Antibody mutations against a DUF4872 protein

The target is an archaeal DUF4872 domain-containing protein: MPTKMLKNAASNLLRSVPPQNAFYFYRAMGAPTGAAARNLPDFLGIINTIDITSLQFHLGRGDFENWVKMLGDNTLAKQLAGLKDKQLRGEQLRSELVDAVKARLTTLQKTSP

The starting antibody Fv, with each chain numbered sequentially: VH: QVQLQESGPGLVKPSETLSLTCTVSGFSVSDYHWHWVRQAPGKGLEWLGVIKHTGRTEYNTPFTSRLTISVDTSKNQFSLKLSSVTAADTAVYYCARKYESAFDHWGQGTLVTVSS VL: EIVLTQSPDFQSVTPKEKVTITCRASQSVYTILHWYQQKPDQSPKLLIKHATLLESGIPSRFSGSGSGTDFTLTINSLEAEDAATYYCQQTLETPWTFGQGTKLEIK

Computed backbone of the complex, before any changes:
Amino acid sequence: MPTKMLKNAASNLLRSVPPQNAFYFYRAMGAPTGAAARNLPDFLGIINTIDITSLQFHLGRGDFENWVKMLGDNTLAKQLAGLKDKQLRGEQLRSELVDAVKARLTTLQKTSP
Amino acid sequence: QVQLQESGPGLVKPSETLSLTCTVSGFSVSDYHWHWVRQAPGKGLEWLGVIKHTGRTEYNTPFTSRLTISVDTSKNQFSLKLSSVTAADTAVYYCARKYESAFDHWGQGTLVTVSS
Amino acid sequence: EIVLTQSPDFQSVTPKEKVTITCRASQSVYTILHWYQQKPDQSPKLLIKHATLLESGIPSRFSGSGSGTDFTLTINSLEAEDAATYYCQQTLETPWTFGQGTKLEIK
């Protein structure tokens, strides 16, 4: 059973952060893609279409879980950390990552005002 | 180079099981999520269900008791079985690949008519 | 279940004109909404993914906009070959759903 989440907590997790706290997508060290997410909805949109090498790079480094933890979403951060252990590749990785974020956003949307 | 092709009987009697196969070329069935969609004559598109790369399935609510989607990795195919059919199940059936959350490849479709 | 309602159901159009088709979702789908074109006796073809992203090989006269609950497909300078039925689809939440379709015919 999902816990009763305060409306303020759900709204806070959906907030946009300033550019200095945005997630900037790279393909590798020193190879920016130009894409940046300032909130979880932006993040969902980008991970659906971005070059798979960017997803592999960031997941392997723990960048996704760290950014989501910075947003305050420890539940989603733990889910993303767990994906590293599955040794996913290609569209398998994208699908699992996207599904996790979709499910979380749906939950937050239904709790938010 | 990417092709999805539906195959199976075009005529099925009421109360029997509709059985279709989608043959995939250019991709491995184990790398993607695979979907079935149907379209009754003159009507819109209806999502039936998915088989995921893990082998797990999800079905649209009206079909949960009648629909089975399965995969055969050795033949690079996935399949649909719909039991206890009626005339309402007459439709063109499409298989489709999910890529980046949308259906980027569709089979050509196969008409299945349910009739005595 | 998320219901998608398209408008109009049918439109008779003249070549070279601008055509606008709308899709309204019963709840927010963020940008996780896609558009398909289906010509008579053919399978659907993906036009626009994620509200605004034109699929490779699709003519630039097609564009998409919107987020949340209100989405628009636009055809700038309609061509005769664009006579088809257009469907929106959401893939945020299962069951995945399509709009009822918008049929375009050439005058």

Every structure and effect on binding described here comes from computational prediction, and none is measured.

Design 1. VH E100, in CDR-H3, lies against target N48, T49 and R94. What does VH E100→L do?

Prediction: The mutation is predicted to weaken binding greatly, so the starting design remains the running best. No reliable bound arrangement emerges. Leucine probably suits these polar neighbours less well than a long side chain with a charged tip.

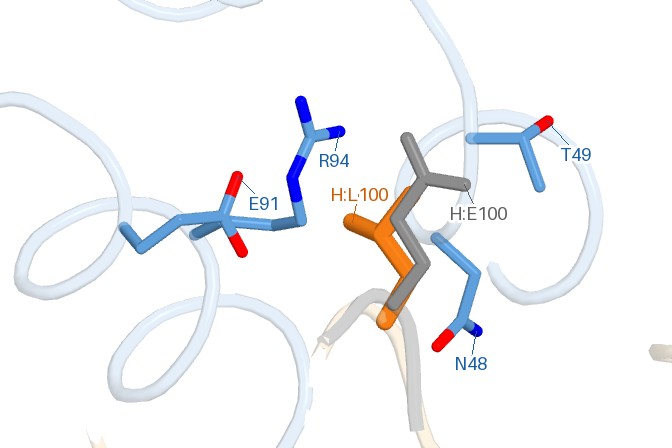
VH E100→L is overlaid on the earlier pose, with the old side chain gray, the new one orange and target N48, T49, E91 and R94 blue. Each close-up shows one of several predicted models, with close polar atoms joined by dashes; the text goes by what most predictions agree on, which may be fewer bonds.

Design 2. The backbone of VL T91, in CDR-L3, hydrogen-bonds to target K102. How does VL T91→Q fare?

Prediction: It is predicted to be neutral and is not kept. The bond survives, presumably because it needs no particular side chain. VH K98 also comes near the similarly charged target K102.

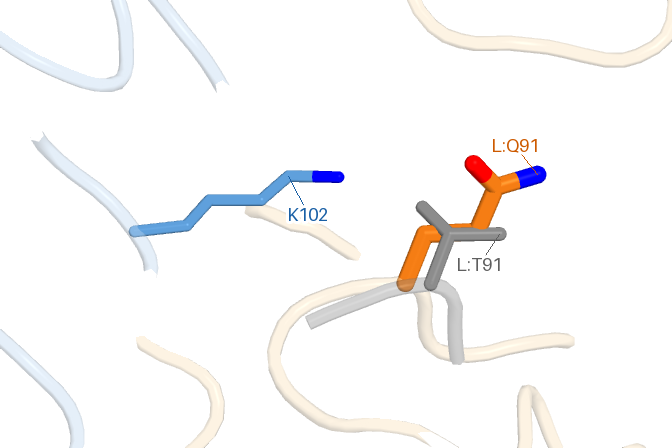
VL T91→Q is shown with target K102.

Design 3. VL Y30, in CDR-L1, rests on target P41 and L105. What follows from VL Y30→K?

Prediction: Lysine is predicted to be strongly deleterious and is discarded. The antibody cannot be placed with confidence. A flexible, charged chain is probably a poor substitute for a ring covering these nonpolar residues.

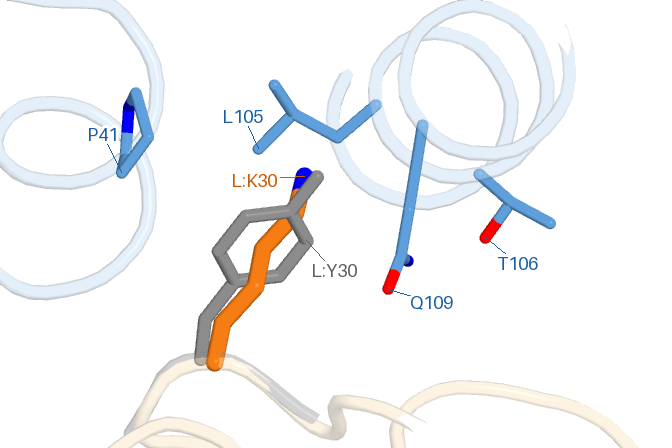
VL Y30→K is overlaid on the earlier pose beside target P41, L105, T106 and Q109.

Design 4. VH D31 in CDR-H1 forms a salt bridge with target R89. In CDR-L1, the VL S28 backbone bonds to target Q109, and VL Y30 covers target P41 and L105. What happens with VH D31→G, VL S28→G and VL Y30→R?

Prediction: Together they are predicted to weaken binding sharply, and none is kept. The complex is too uncertain to read. Losing the tyrosine is again a suspect, though the missing acid or more flexible loops could contribute.

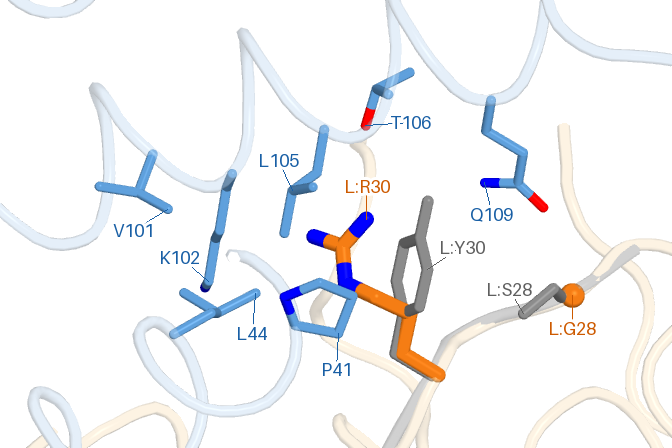
VL Y30→R and VL S28→G are overlaid on the earlier pose near target P41, L105 and Q109.

Design 5. VH H53, in CDR-H2, touches target Q92 and E96 and hydrogen-bonds to the latter. What is the effect of VH H53→F?

Prediction: It is predicted to strengthen binding, making this the running best. Phenylalanine gives up the hydrogen bond but keeps both neighbours and reaches target L88, a nonpolar contact that may explain the gain. Elsewhere, VH E100 gains a salt bridge to target R94, while VL S28 loses its bond to target Q109.

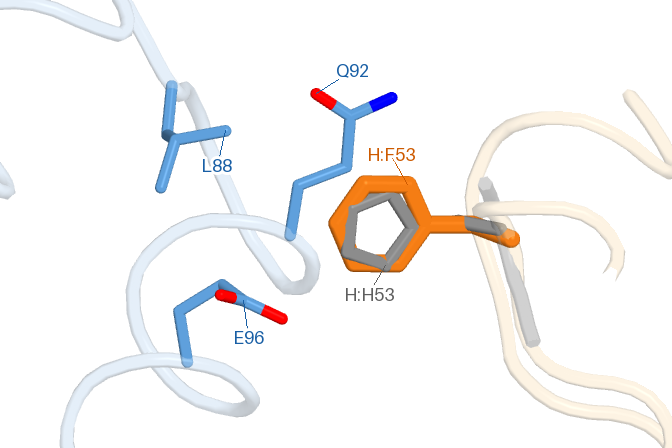
VH H53→F is shown with target L88, Q92 and E96.

Design 6. VH E100 now touches target T49, pairs with R94, and bonds through its backbone to E91, whose negative charge is close by. What does VH E100→R do?

Prediction: The charge reversal is predicted to be neutral, so glutamate stays. Arginine lies along target N48, T49 and R94 and hydrogen-bonds to the T49 backbone. That bond may offset trading attraction to target R94 for repulsion.

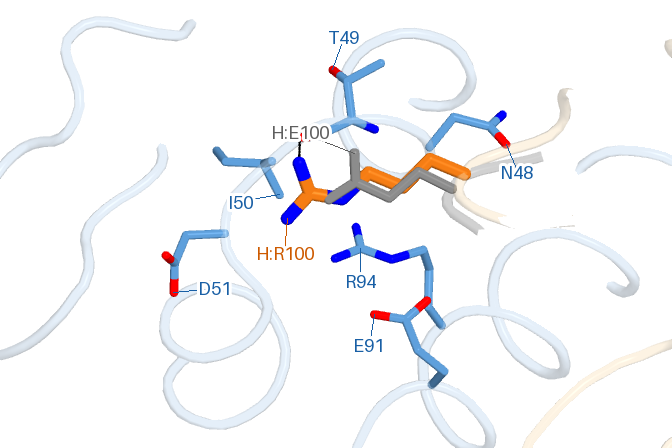
VH E100→R is shown with target N48, T49, E91 and R94.

Design 7. VH Y32 in CDR-H1 contacts target E91, VL H50 in CDR-L2 meets target N48 and T49, and VL E93 in CDR-L3 grazes target T106. How do VH Y32→K, VL H50→Y and VL E93→L fare together?

Prediction: The set is predicted to be highly deleterious and is dropped. No dependable complex is available to explain why. Lost aromatic packing at VH 32 and crowding at VL 50 are both possible.

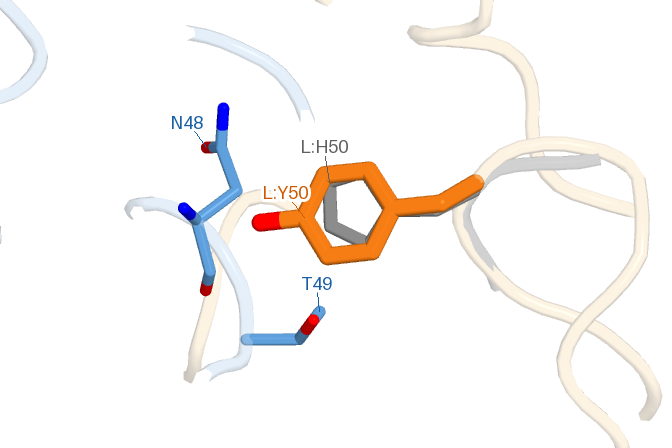
VL H50→Y is overlaid on the earlier pose beside target N48 and T49.

Design 8. VL I32, in CDR-L1, sits against target L44. What comes of VL I32→L?

Prediction: Leucine is predicted to be beneficial and joins VH F53 in the running best. It retains target L44 and also meets K102. Moving the side-chain branch outward may improve the fit against that lysine's hydrocarbon stem. VH E100 also no longer sits close to the charge of target E91.

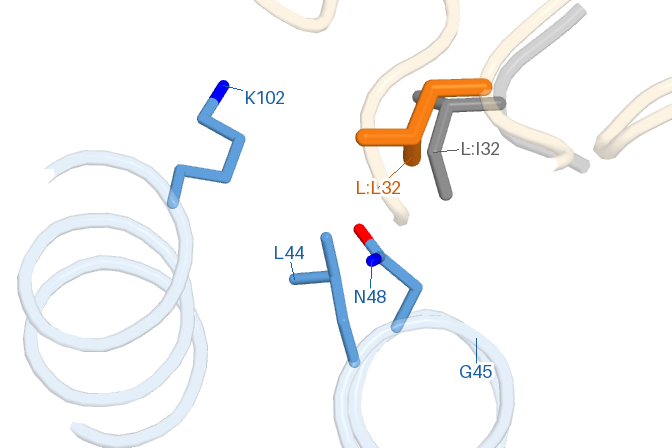
VL I32→L is shown with target L44, G45, N48 and K102.

Design 9. VH Y32 rests on target E91, VH E100 engages target N48, T49, E91 and R94, and VL S28 brushes target Q109. What do VH Y32→N, VH E100→N and VL S28→T do?

Prediction: Binding is predicted to weaken severely, leaving the running best unchanged. The antibody's placement is uncertain. The shorter asparagines may fail to span the interface, but no single mutation can be blamed.

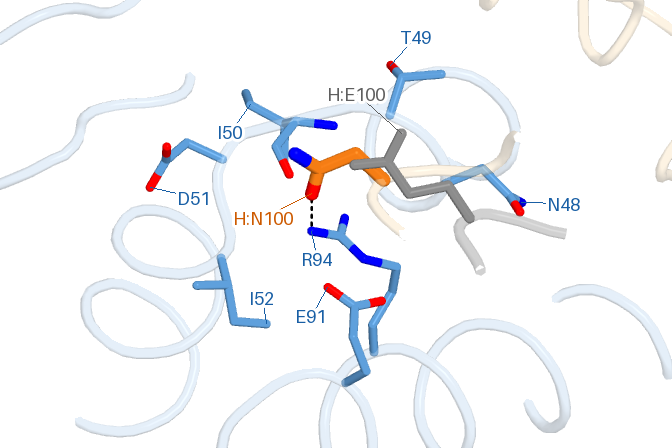
VH E100→N is shown with target N48, T49, E91 and R94.

Design 10. VH E100 has those same contacts, including its salt bridge to target R94. What about VH E100→T alone?

Prediction: Threonine is predicted to weaken binding and is not adopted. It contacts only target N48, and VH S101 loses its hydrogen bond to that residue. Polarity without reach appears insufficient here.

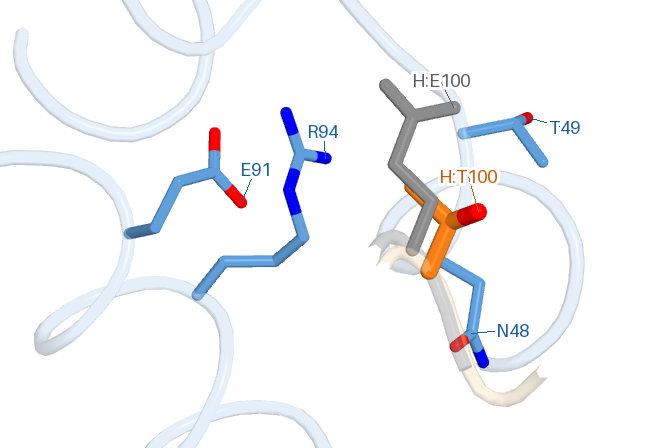
VH E100→T is shown with target N48, T49, E91 and R94.

Design 11. VH E100 pairs with target R94, and adjacent VH S101 bonds to target N48. VL Y30 covers target P41 and L105 and bonds to Q109. What results from VH E100→L, VH S101→E and VL Y30→R?

Prediction: The combination is predicted to be strongly deleterious and is set aside. It yields no trustworthy complex. The leucine and the loss of the tyrosine each echo an earlier setback, so little can be inferred about VH S101→E.

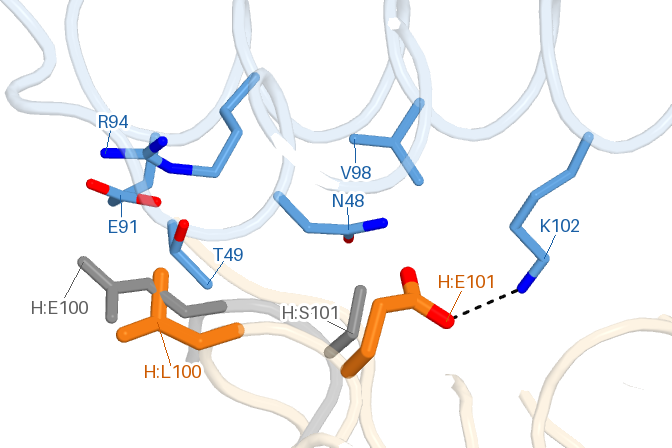
VH E100→L and VH S101→E are shown near target N48, T49, R94 and K102.

Design 12. VL L92, in CDR-L3, leans on target K102. What does VL L92→F change?

Prediction: The effect is predicted to be neutral, and leucine stays. Phenylalanine keeps target K102 and adds L44, L105 and T106. The contacts do not explain why this wider coverage brings no gain.

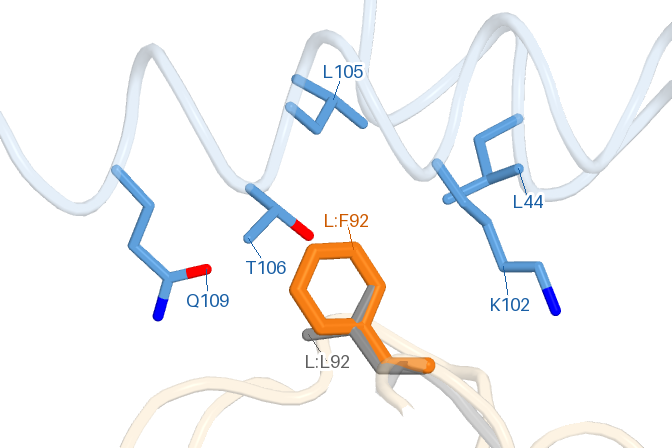
VL L92→F is shown with target L44, K102, L105 and T106.

Design 13. VH F53 meets target L88, Q92 and E96, while adjacent VH T54 skims target E96. VL Y30 contacts target P41, L105 and Q109. How do VH F53→L, VH T54→K and VL Y30→E fare?

Prediction: They are predicted to weaken binding greatly and are discarded. No convincing bound structure results. Removing aromatic rings from separate nonpolar patches is a plausible cause, though the individual effects are unresolved.

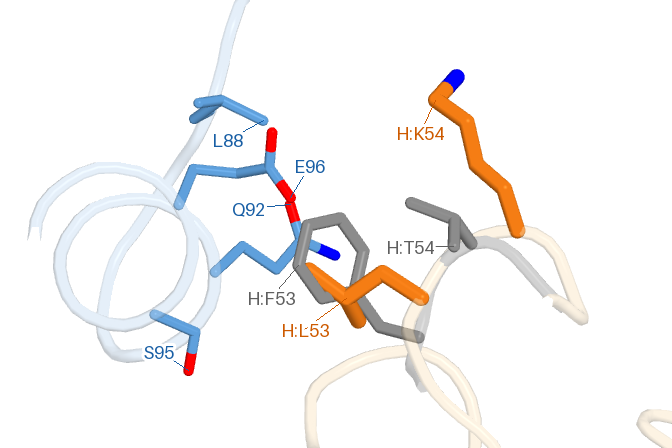
VH F53→L and VH T54→K are overlaid on the earlier pose beside target L88, Q92, S95 and E96.

Design 14. VH S28 in CDR-H1 has no consistent target contact. In CDR-H3, VH K98 lightly touches target S95 and D99, and VH E100 engages target N48, T49, E91 and R94. What happens with VH S28→T, VH K98→E and VH E100→R?

Prediction: The trio is predicted to be beneficial and enters the running best. VH T28 still lacks a steady partner, VH E98 lies near target D99, and VH R100 lies along target N48, T49 and R94, bonding to the T49 backbone. VH H33 gains a hydrogen bond to target D99, and both it and VH F53 settle against target S95.

These gains may outweigh the like charges now facing target D99 and R94. Arginine alone is predicted to be neutral in design 6, and no one mutation can take the credit here.

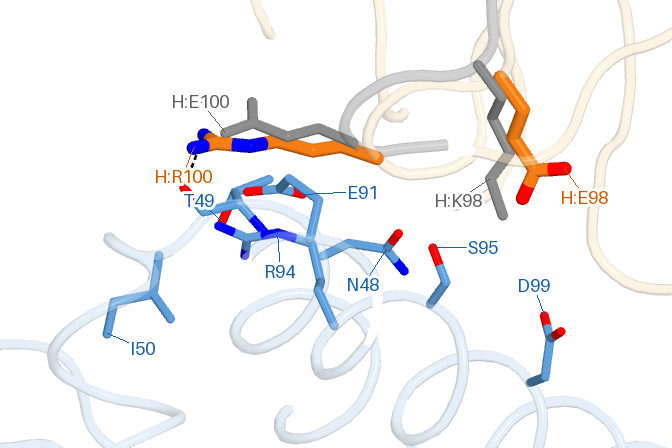
VH E100→R and VH K98→E are shown with target N48, T49, R94, S95 and D99.

Design 15. VH D31 now only grazes target E91 and Q92. What does VH D31→A do?

Prediction: Alanine is predicted to be neutral and is not carried forward. It just reaches target Q92, while VH R100 gains a salt bridge to target E91. The aspartate seems to contribute little in this setting.

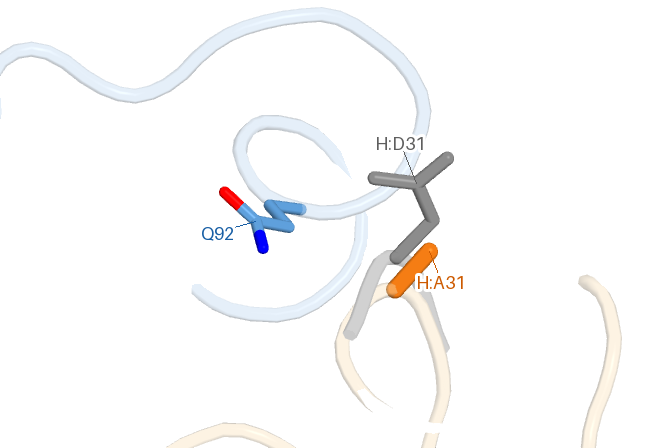
VH D31→A is shown with target Q92.

Design 16. VL L92 still rests against target K102. What is the effect of VL L92→W?

Prediction: Tryptophan is predicted to weaken binding greatly, so leucine remains. It reaches the same target residues as phenylalanine, but the bonds from VH H33 to target D99 and VH S101 to target K102 disappear, and VH E98 moves away from target D99. The larger ring may push the rest of the interface out of position.

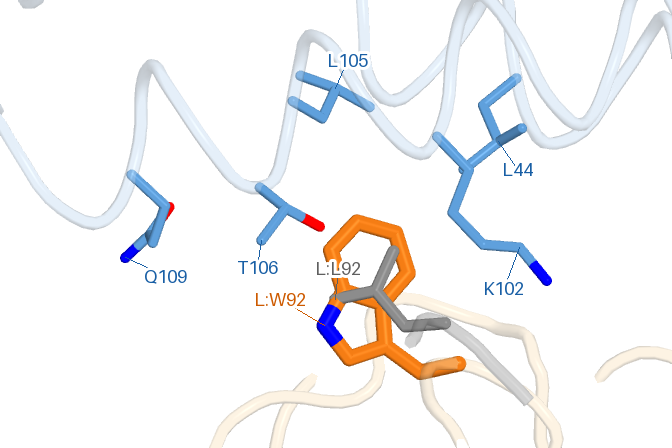
VL L92→W is shown with target L44, K102, L105 and T106.

The overall best is design 14, predicted to bind far better than the start. It carries VH S28→T, VH H53→F, VH K98→E, VH E100→R and VL I32→L.

Its sequence is: VH: QVQLQESGPGLVKPSETLSLTCTVSGFTVSDYHWHWVRQAPGKGLEWLGVIKFTGRTEYNTPFTSRLTISVDTSKNQFSLKLSSVTAADTAVYYCAREYRSAFDHWGQGTLVTVSS VL: EIVLTQSPDFQSVTPKEKVTITCRASQSVYTLLHWYQQKPDQSPKLLIKHATLLESGIPSRFSGSGSGTDFTLTINSLEAEDAATYYCQQTLETPWTFGQGTKLEIK

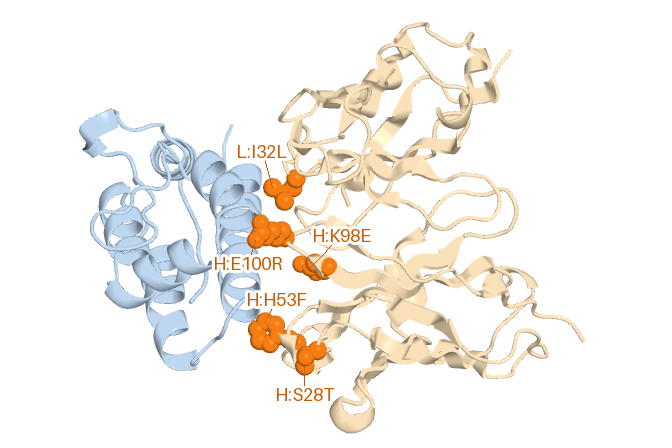
The whole final complex shows the target in pale blue, the binder in pale orange and the mutated side chains as orange spheres.

Against this target, the predictions favor well-fitted cover for its nonpolar spots: phenylalanine at VH 53 by target L88, leucine at VL 32 against target L44 and K102, and tyrosine at VL 30 over target P41 and L105. By target N48, T49 and R94, they favor a long, charged side chain at VH 100, either glutamate or arginine, with the best design combining arginine with VH E98 and VH T28. Its modelled polar network links VH H33 and VH K52 to target D99, VH S101 to target N48 and K102, and the VL T91 backbone to target K102.

The predictions argue against leucine or a short side chain at VH 100, a charged replacement for VL Y30, and tryptophan at VL 92. Replacing VH Y32 or VL H50 also calls for caution, though that evidence comes only from combined mutations.